The starting design is a 126-residue nanobody that rests its CDR2 and CDR3 loops, with some help from the framework, against a Crp/Fnr family transcriptional regulator from Clostridium perfringens.

The target sequence, possibly a single domain of the protein: MKELYNLKQVLSHLEIYPNDKFERVNDEDFIIFRGHFGEIMYKIKGSKFARQLPYFNYTQDLFTKCE

The starting nanobody: QVQLVESGGGSVQAGGSLRLSCAASGNTFSIFVYGWFRQAPGKEREGVAALFTGLRAMYYADSVKGRFTVSLDNAKNTVYLQMNSLKPEDTALYYCAALVSYDDDVPIREDSFSYWGQGTQVTVSA

Modelled complex:
């Protein structure tokens, strides 16, 4: 089983390993990563656009680390 | 203290279906996550599905997505694994497991599960 992260754990991990990426459980096209200026971003696979992550919308979600 | 008992294993031809059951007893209100794991001979044990009792999230391994479904009957304290479109590669001993001591500072992994059933054998023939 892949390790399952909540959003708090994703944010803490990205402070230490800023180049890692996470995909949302049950929505593997949804990717979270740390942006160039340290902001937490998301994008949909295949899209060129990334946006800042609206944290309050994803407090009930789980994530797996991308390889 | 939690006890888990699996049932519903058996032999089936490829393409067939089986439904596994895991009856939980004891301090079942403490269960945060139910997990289904499997181990084939000569392979490491792998997690195939998980159900979070407080969340509307289910985890599935990539190898079983779209074929397996986990569900919970709260009235019976029984978790199910519906396995459809079975393949010979699904042949394994299947375990039910329970996570009761959740630490939200540590990601959930296989060693986070404190209680395990005895396992039920699933055999899928070509």
């Amino acid at each position: 089983m892949k390790e399952l992260y909540n959003l708090k754990q994703v944010l803490s991990h990205l402070e230490i390993y800023p180049n890692d990426k996470f995909e949302r459980v049950n929505d593997e096209d949804f990717i979270i990563f740390r942006g160039h200026f340290g902001e937490i971003m998301y994008k949909i696979k295949g899209s060129k656009f990334a946006r800042q992550l609206p944290y309050f919308n994803y407090t009930q979600d789980l994530f797996t680390k991308c390889e | 203290q939690v006890q888990l008992v699996e049932s519903g294993g058996g032999s089936v031809q490829a393409g067939g279906s089986l439904r596994l059951s895991c009856a939980a007893s004891g301090n079942t209100f403490s269960i945060f996550v139910y997990g289904w794991f499997r181990q084939a001979p000569g392979k490491e044990r792998e997690g195939v599905a998980a159900l979070f009792t407080g969340l509307r999230a289910m985890y599935y391994a990539d190898s079983v997505k779209g074929r397996f479904t986990v569900s919970l009957d709260n009235a019976k304290n029984t978790v199910y694994l519906q396995m459809n479109s079975l393949k010979p590669e699904d042949t394994a001993l299947y375990y039910c497991a329970a996570l009761v001591s959740y630490d939200d500072d540590v990601p959930i992994r296989e060693d986070s599960f404190s209680y395990w059933g005895q396992g039920t054998q699933v055999t899928v023939s070509a």

Residues are numbered sequentially along each chain, without an antibody scheme. Every structure and outcome here is computed, and none has been checked by experiment.

In CDR2, Phe52, Leu55 and Ala57 gather around target Leu62, while Tyr59 lies against target Met1 and Leu4. Binder Phe37 and Phe113 also touch Met1. CDR3 follows the target's N-terminal stretch: Ile108 pairs its backbone with that of target Leu4, Arg109 forms a salt bridge to target Glu3, and Asp104 and Asp105 do the same with target Lys8.

Trial 1 changes binder Asp104 to Tyr, Asp105 to Glu and Val106 to Ser, and predicted affinity is lower. The variant cannot be placed reliably, so its contacts are unknown. Removing one carboxylate and lengthening the other side chain may upset the pairing with target Lys8.

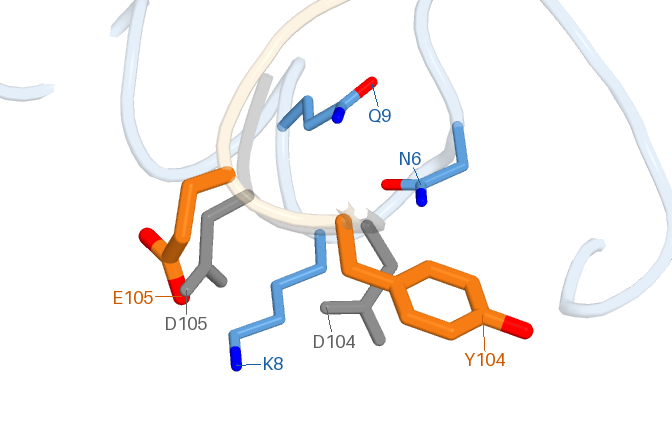
Asp104 to Tyr and Asp105 to Glu near target Asn6, Lys8 and Gln9, with old side chains gray, new ones orange and target residues blue. Each close-up shows one of several predicted models, with close polar atoms joined by dashes; the text goes by what most predictions agree on, which may be fewer bonds.

In trial 2, Ala57 to Ile, Ser101 to Asn and Val106 to Gly leave predicted affinity about the same. Ile57 reaches target Asp61 as well as Leu62, and position 101 has no steady contact either way. Gly106 keeps the hydrogen bond to target Gln9, which needs only backbone. Binder Pro107 gains contact with target Glu3 while Asp105 loses its salt bridge, so gains and losses may cancel. The starting design remains the current lead.

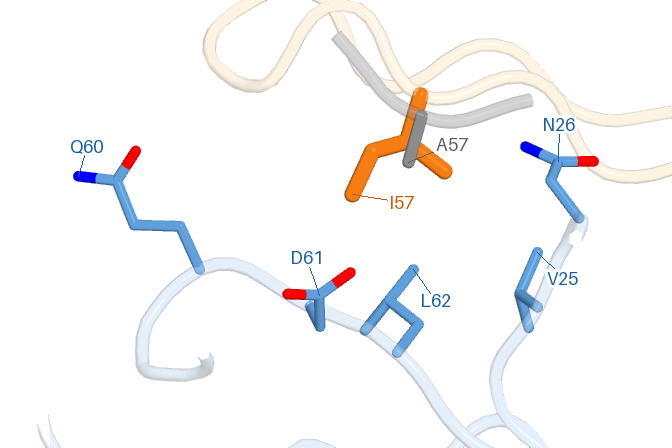
Ala57 to Ile beside target Val25, Asp61 and Leu62.

Trial 3, with Val106 to Asn, Pro107 to Leu and Arg109 to Asn, is predicted to diminish binding. No dependable complex emerges. In the current lead, Pro107 rests on target Tyr5 and Gln9 and Arg109 pairs with target Glu3, so losing the rigid ring or the positive charge could be responsible.

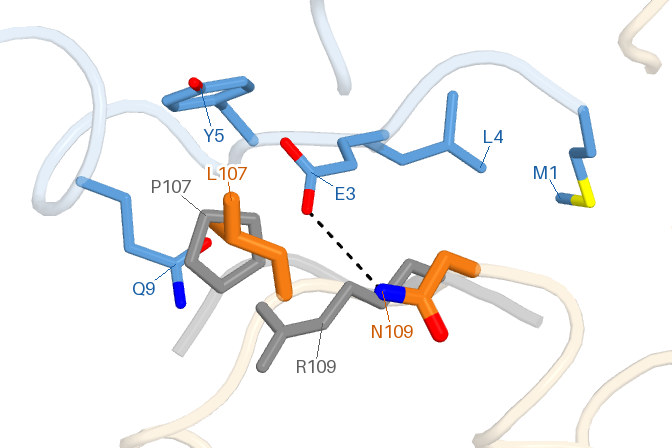
Pro107 to Leu and Arg109 to Asn near target Glu3, Tyr5 and Gln9.

Trial 4 combines Tyr59 to Leu, Asp105 to Gln and Pro107 to Leu, and predicted affinity is much lower. The new arrangement is uncertain. Leucine may cover target Met1 and Leu4 less well than the tyrosine ring, but the proline and a charge facing target Lys8 disappear too.

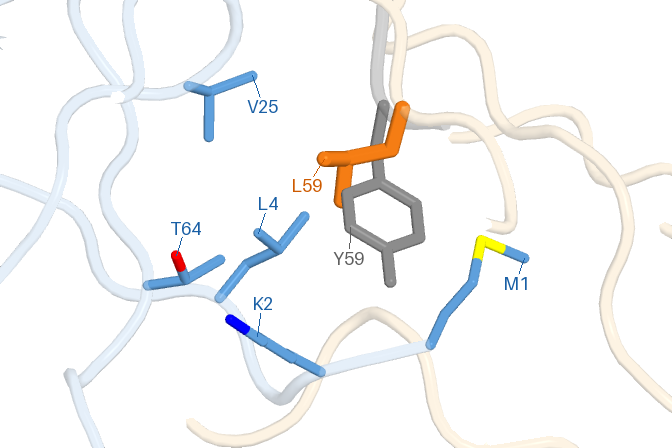
Tyr59 to Leu near target Met1, Lys2 and Leu4.

Asp104 to Thr, Glu110 to Asn and Phe113 to Ser, in trial 5, are predicted to diminish binding sharply. Only the old contacts can be trusted: Asp104 pairs with target Lys8, Glu110 grazes target Met1, and Phe113 presses against it. A small polar serine would plausibly leave that methionine less buried.

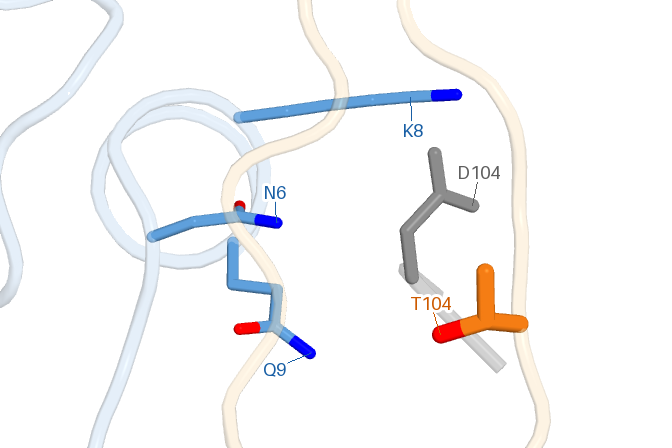
Asp104 to Thr beside target Asn6, Lys8 and Gln9.

Trial 6 makes Tyr102 to Trp, Val106 to His and Phe113 to Tyr, and predicted affinity falls steeply. The variant has no well-defined placement. All three side chains grow, which may disturb the hydrogen bond from position 102 to target Asn6 or crowd target Met1.

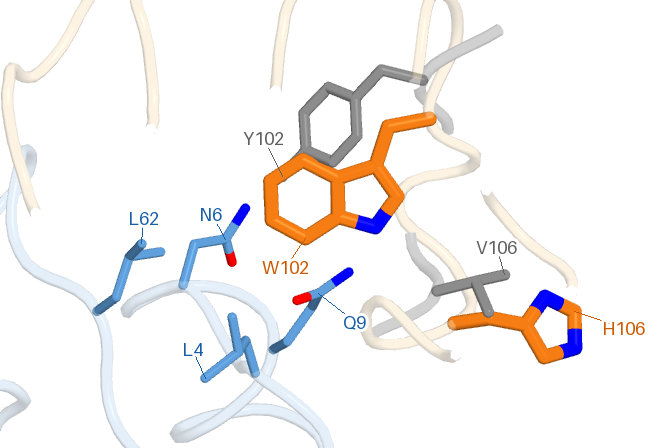
Tyr102 to Trp and Val106 to His near target Leu4, Asn6 and Gln9.

With Phe52 to Ile and Ala57 to Ile in trial 7, predicted affinity is much higher. Ile52 keeps target Leu62 but gives up Leu4, while Ile57 extends from Leu62 to target Val25 and Asp61. Branched aliphatic side chains seem to fit this largely hydrophobic patch. Ile57 brings no net gain among the substitutions of trial 2, so the benefit may depend on Ile52 or on the pair. This becomes the current lead.

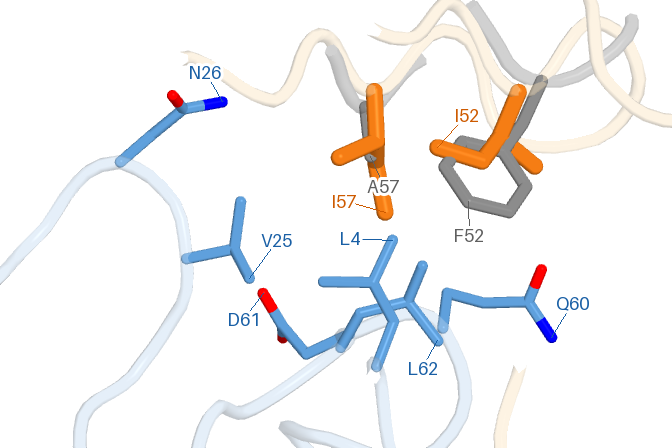
Phe52 to Ile and Ala57 to Ile near target Leu4, Val25, Asp61 and Leu62.

Trial 8 brings Ile52 to Val, Asp104 to Phe and Ile108 to Ser, which are predicted to diminish binding greatly. The model cannot settle on a complex. Valine has less reach toward target Leu62, phenylalanine cannot form a salt bridge with target Lys8, and serine may hold the backbone less firmly against target Leu4.

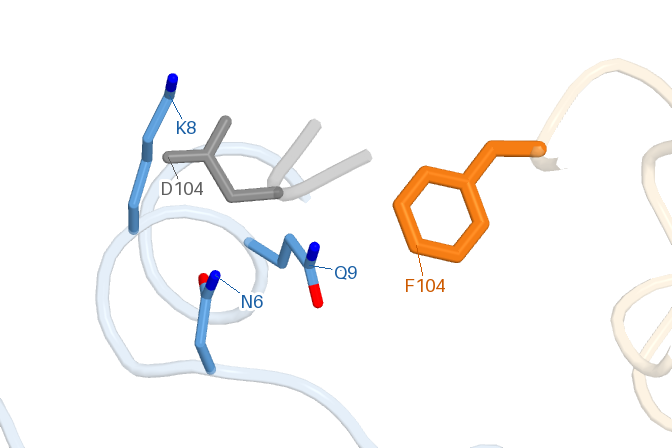
Asp104 to Phe near target Asn6, Lys8 and Gln9, with the variant laid onto the earlier design's pose.

Asp104 to Pro and Val106 to Lys, in trial 9, leave predicted affinity essentially unchanged. Both positions keep their backbone hydrogen bonds, though the salt bridge from 104 to target Lys8 is gone and binder Leu55 slips off target Leu62. The loop's shape may matter more here than that charge. Neither substitution is kept from this trial.

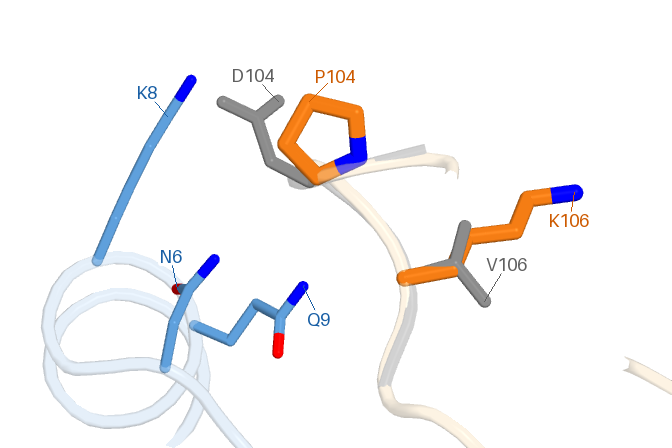
Asp104 to Pro and Val106 to Lys beside target Asn6, Lys8 and Gln9.

Trial 10 pairs Leu55 to Ile with Asp105 to Glu, and predicted affinity is lower. Ile55 still meets target Gln60 but loses Leu62, and Glu105 only brushes target Lys8 where aspartate makes a salt bridge. Binder Asp104 also loses its bond to target Asn6, and Pro107 its contact with Gln9. Even conservative substitutions can alter the fit.

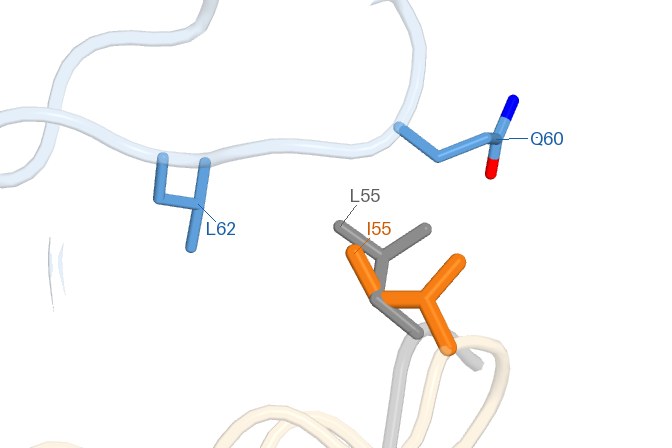
Leu55 to Ile beside target Gln60 and Leu62.

In trial 11, Ile52 to Gln and Tyr59 to Trp are predicted to diminish binding. Polar Gln52 leaves target Leu62, as does binder Leu55. Trp59 adds contact with target Val25 but lacks the hydrogen bond that tyrosine makes to the backbone of target Lys2 in the current lead. The larger ring apparently does not make up for these losses.

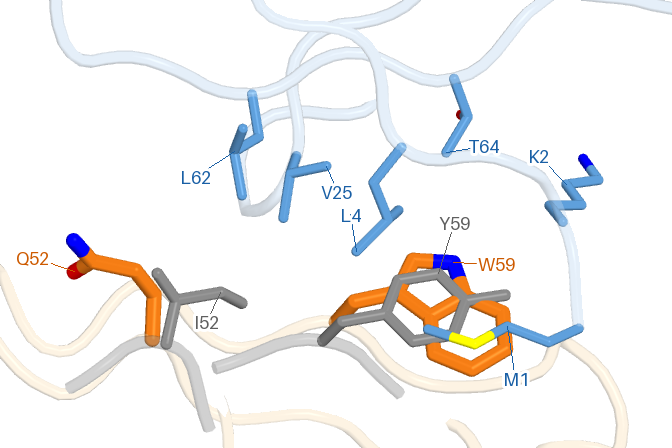
Ile52 to Gln and Tyr59 to Trp near target Lys2, Leu4, Val25 and Leu62.

Trial 12 introduces Ile52 to Leu, Tyr59 to Lys and Val106 to Phe, giving much lower predicted affinity. No trustworthy structure results. One plausible cause is a flexible, charged lysine replacing the ring that covers target Met1 and Leu4.

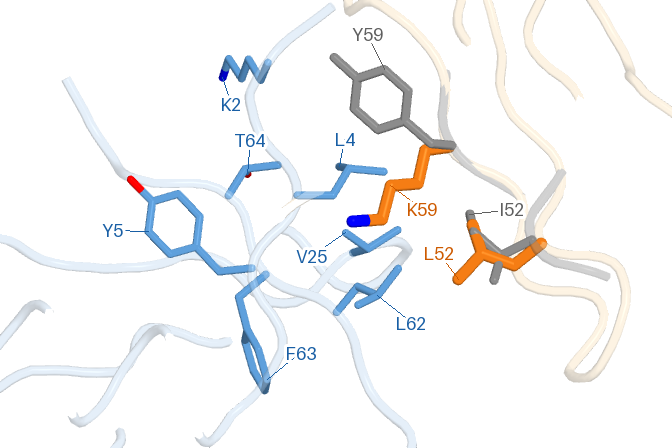
Tyr59 to Lys and Ile52 to Leu near target Lys2, Leu4 and Leu62, with the variant laid onto the earlier design's pose.

Val33 to Ala, Met58 to Thr and Val106 to Lys, in trial 13, are predicted to boost binding. The contacts do not explain why. Position 33 has no steady target contact, 58 and 106 keep their backbone bonds to target Asn26 and Gln9 respectively, and binder Pro107 loses touch with Gln9. All three substitutions pass into the current lead.

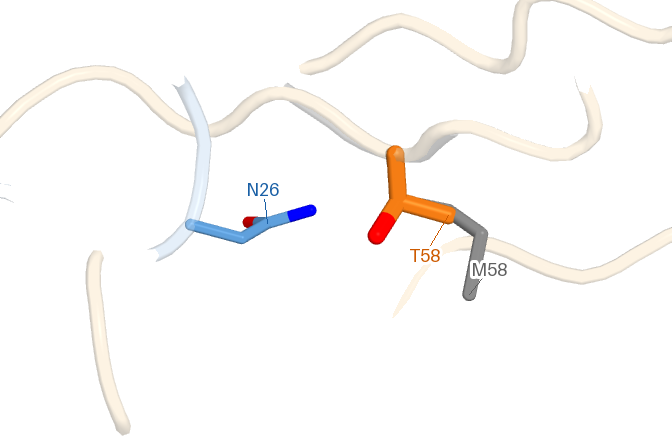
Met58 to Thr beside target Asn26.

Trial 14 makes Thr58 to Ile, Ile108 to Val and Phe113 to Leu, and predicted affinity is far lower. The variant's position is unresolved. Smaller side chains at 108 and 113 may loosen CDR3 around target Leu4 and Met1, even though both remain hydrophobic.

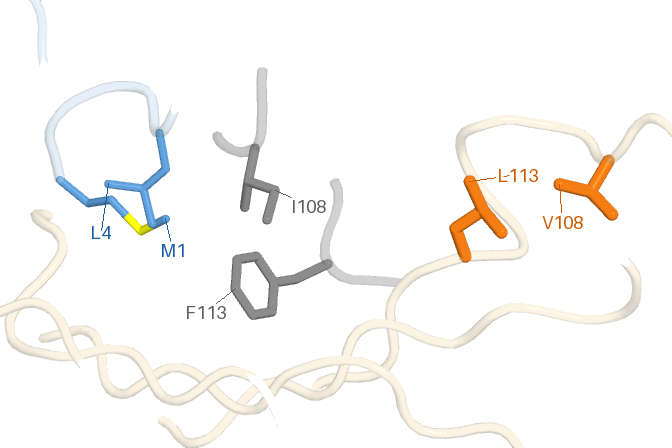
Ile108 to Val and Phe113 to Leu near target Met1 and Leu4, with the variant laid onto the earlier design's pose.

In trial 15, Asp103 to Asn and Ile108 to Tyr are predicted to diminish binding severely. Position 103 loses only a glancing contact with target Gln9. Tyr108 keeps the backbone bond to target Leu4 and even leans against that residue, but binder Phe37 parts from target Met1. The bulky ring may disturb the methionine's seat.

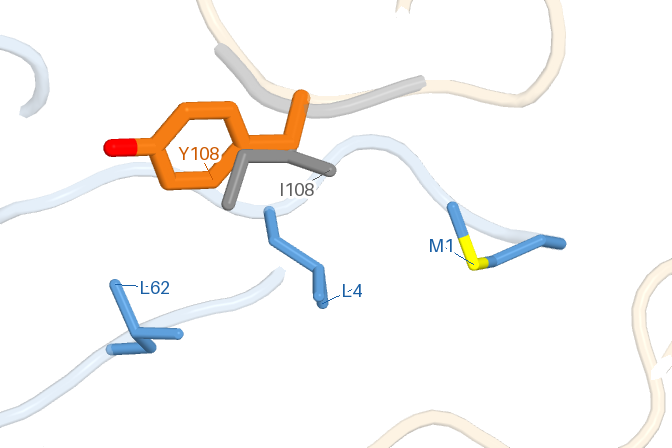
Ile108 to Tyr near target Met1, Leu4 and Leu62.

Trial 16 combines Leu55 to Phe, Asp105 to Ser and Asp111 to Ser, and predicted affinity is higher. Where leucine touches only target Leu62, Phe55 also spans target Asn6 and Gln60, and binder Ile52 now reaches target Leu4. Ser105 gives up the salt bridge to target Lys8, and position 111 has no steady contact before or after. Broader aromatic packing is the likeliest reason, though it is not isolated. This variant becomes the current lead.

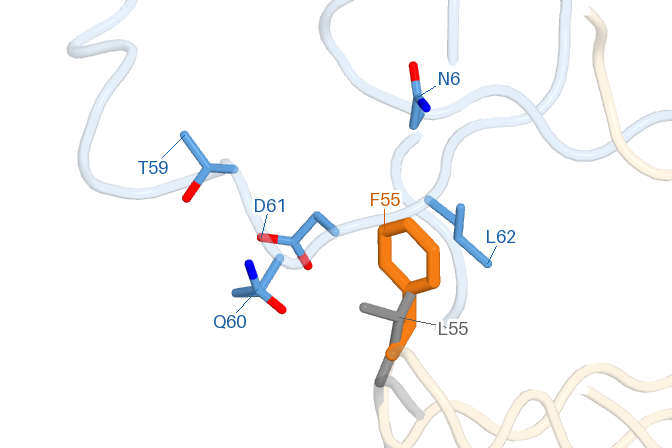
Leu55 to Phe near target Asn6, Gln60 and Leu62.

With Gly54 to Ser, Tyr102 to His and Arg109 to Tyr in trial 17, predicted affinity is much lower. His102 loses the hydrogen bond to target Asn6, and Tyr109 touches target Glu3 without a salt bridge. In CDR2, Ser54 loses a faint contact with target Gln60, Ile52 leaves Leu4, and Phe55 leaves Asn6 and Leu62. The damage appears to involve both loops.

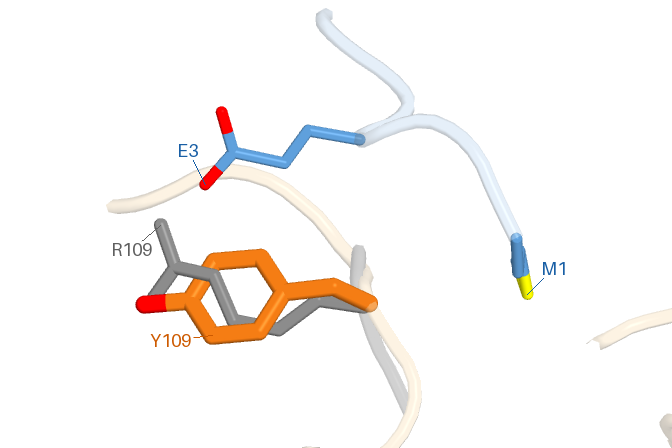
Arg109 to Tyr beside target Met1 and Glu3.

The best design overall comes from trial 16, with predicted affinity much higher than at the start. It carries Ala33, Ile52, Phe55, Ile57, Thr58, Ser105, Lys106 and Ser111.

Its sequence: QVQLVESGGGSVQAGGSLRLSCAASGNTFSIFAYGWFRQAPGKEREGVAALITGFRITYYADSVKGRFTVSLDNAKNTVYLQMNSLKPEDTALYYCAALVSYDDSKPIRESSFSYWGQGTQVTVSA

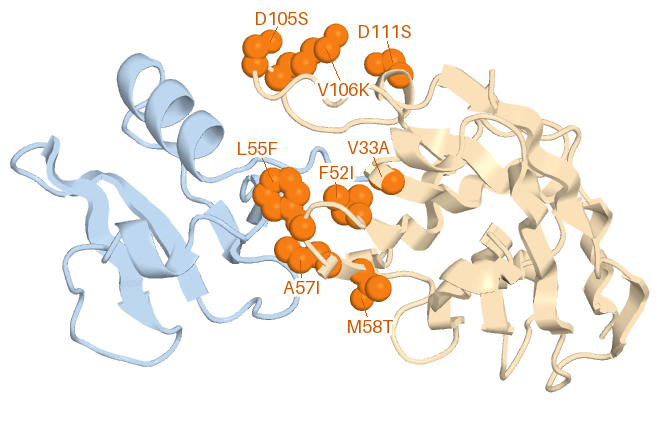
The whole final complex, with the target pale blue, the binder pale orange and side chains that differ from the start as orange spheres.

The predictions favor hydrophobic cover around target Leu62, with isoleucines at binder positions 52 and 57 and phenylalanine at 55. Around target Met1 and Leu4, they favor keeping binder Phe37, Tyr59, Ile108 and Phe113. Along the same stretch, Tyr102 supplies a hydrogen bond to target Asn6, Pro107 a rigid surface against Tyr5, and Arg109 a positive charge for Glu3. Binder positions 58 and 106 bond through backbone and accept more than one side chain, and either acid facing target Lys8 can be given up in some combinations while the other remains.

The predictions argue against a polar residue at binder position 52, and against replacing Tyr59, Tyr102, Pro107, Ile108, Arg109 or Phe113. Every variant that does so has lower predicted affinity, although each carries other substitutions that may share the blame.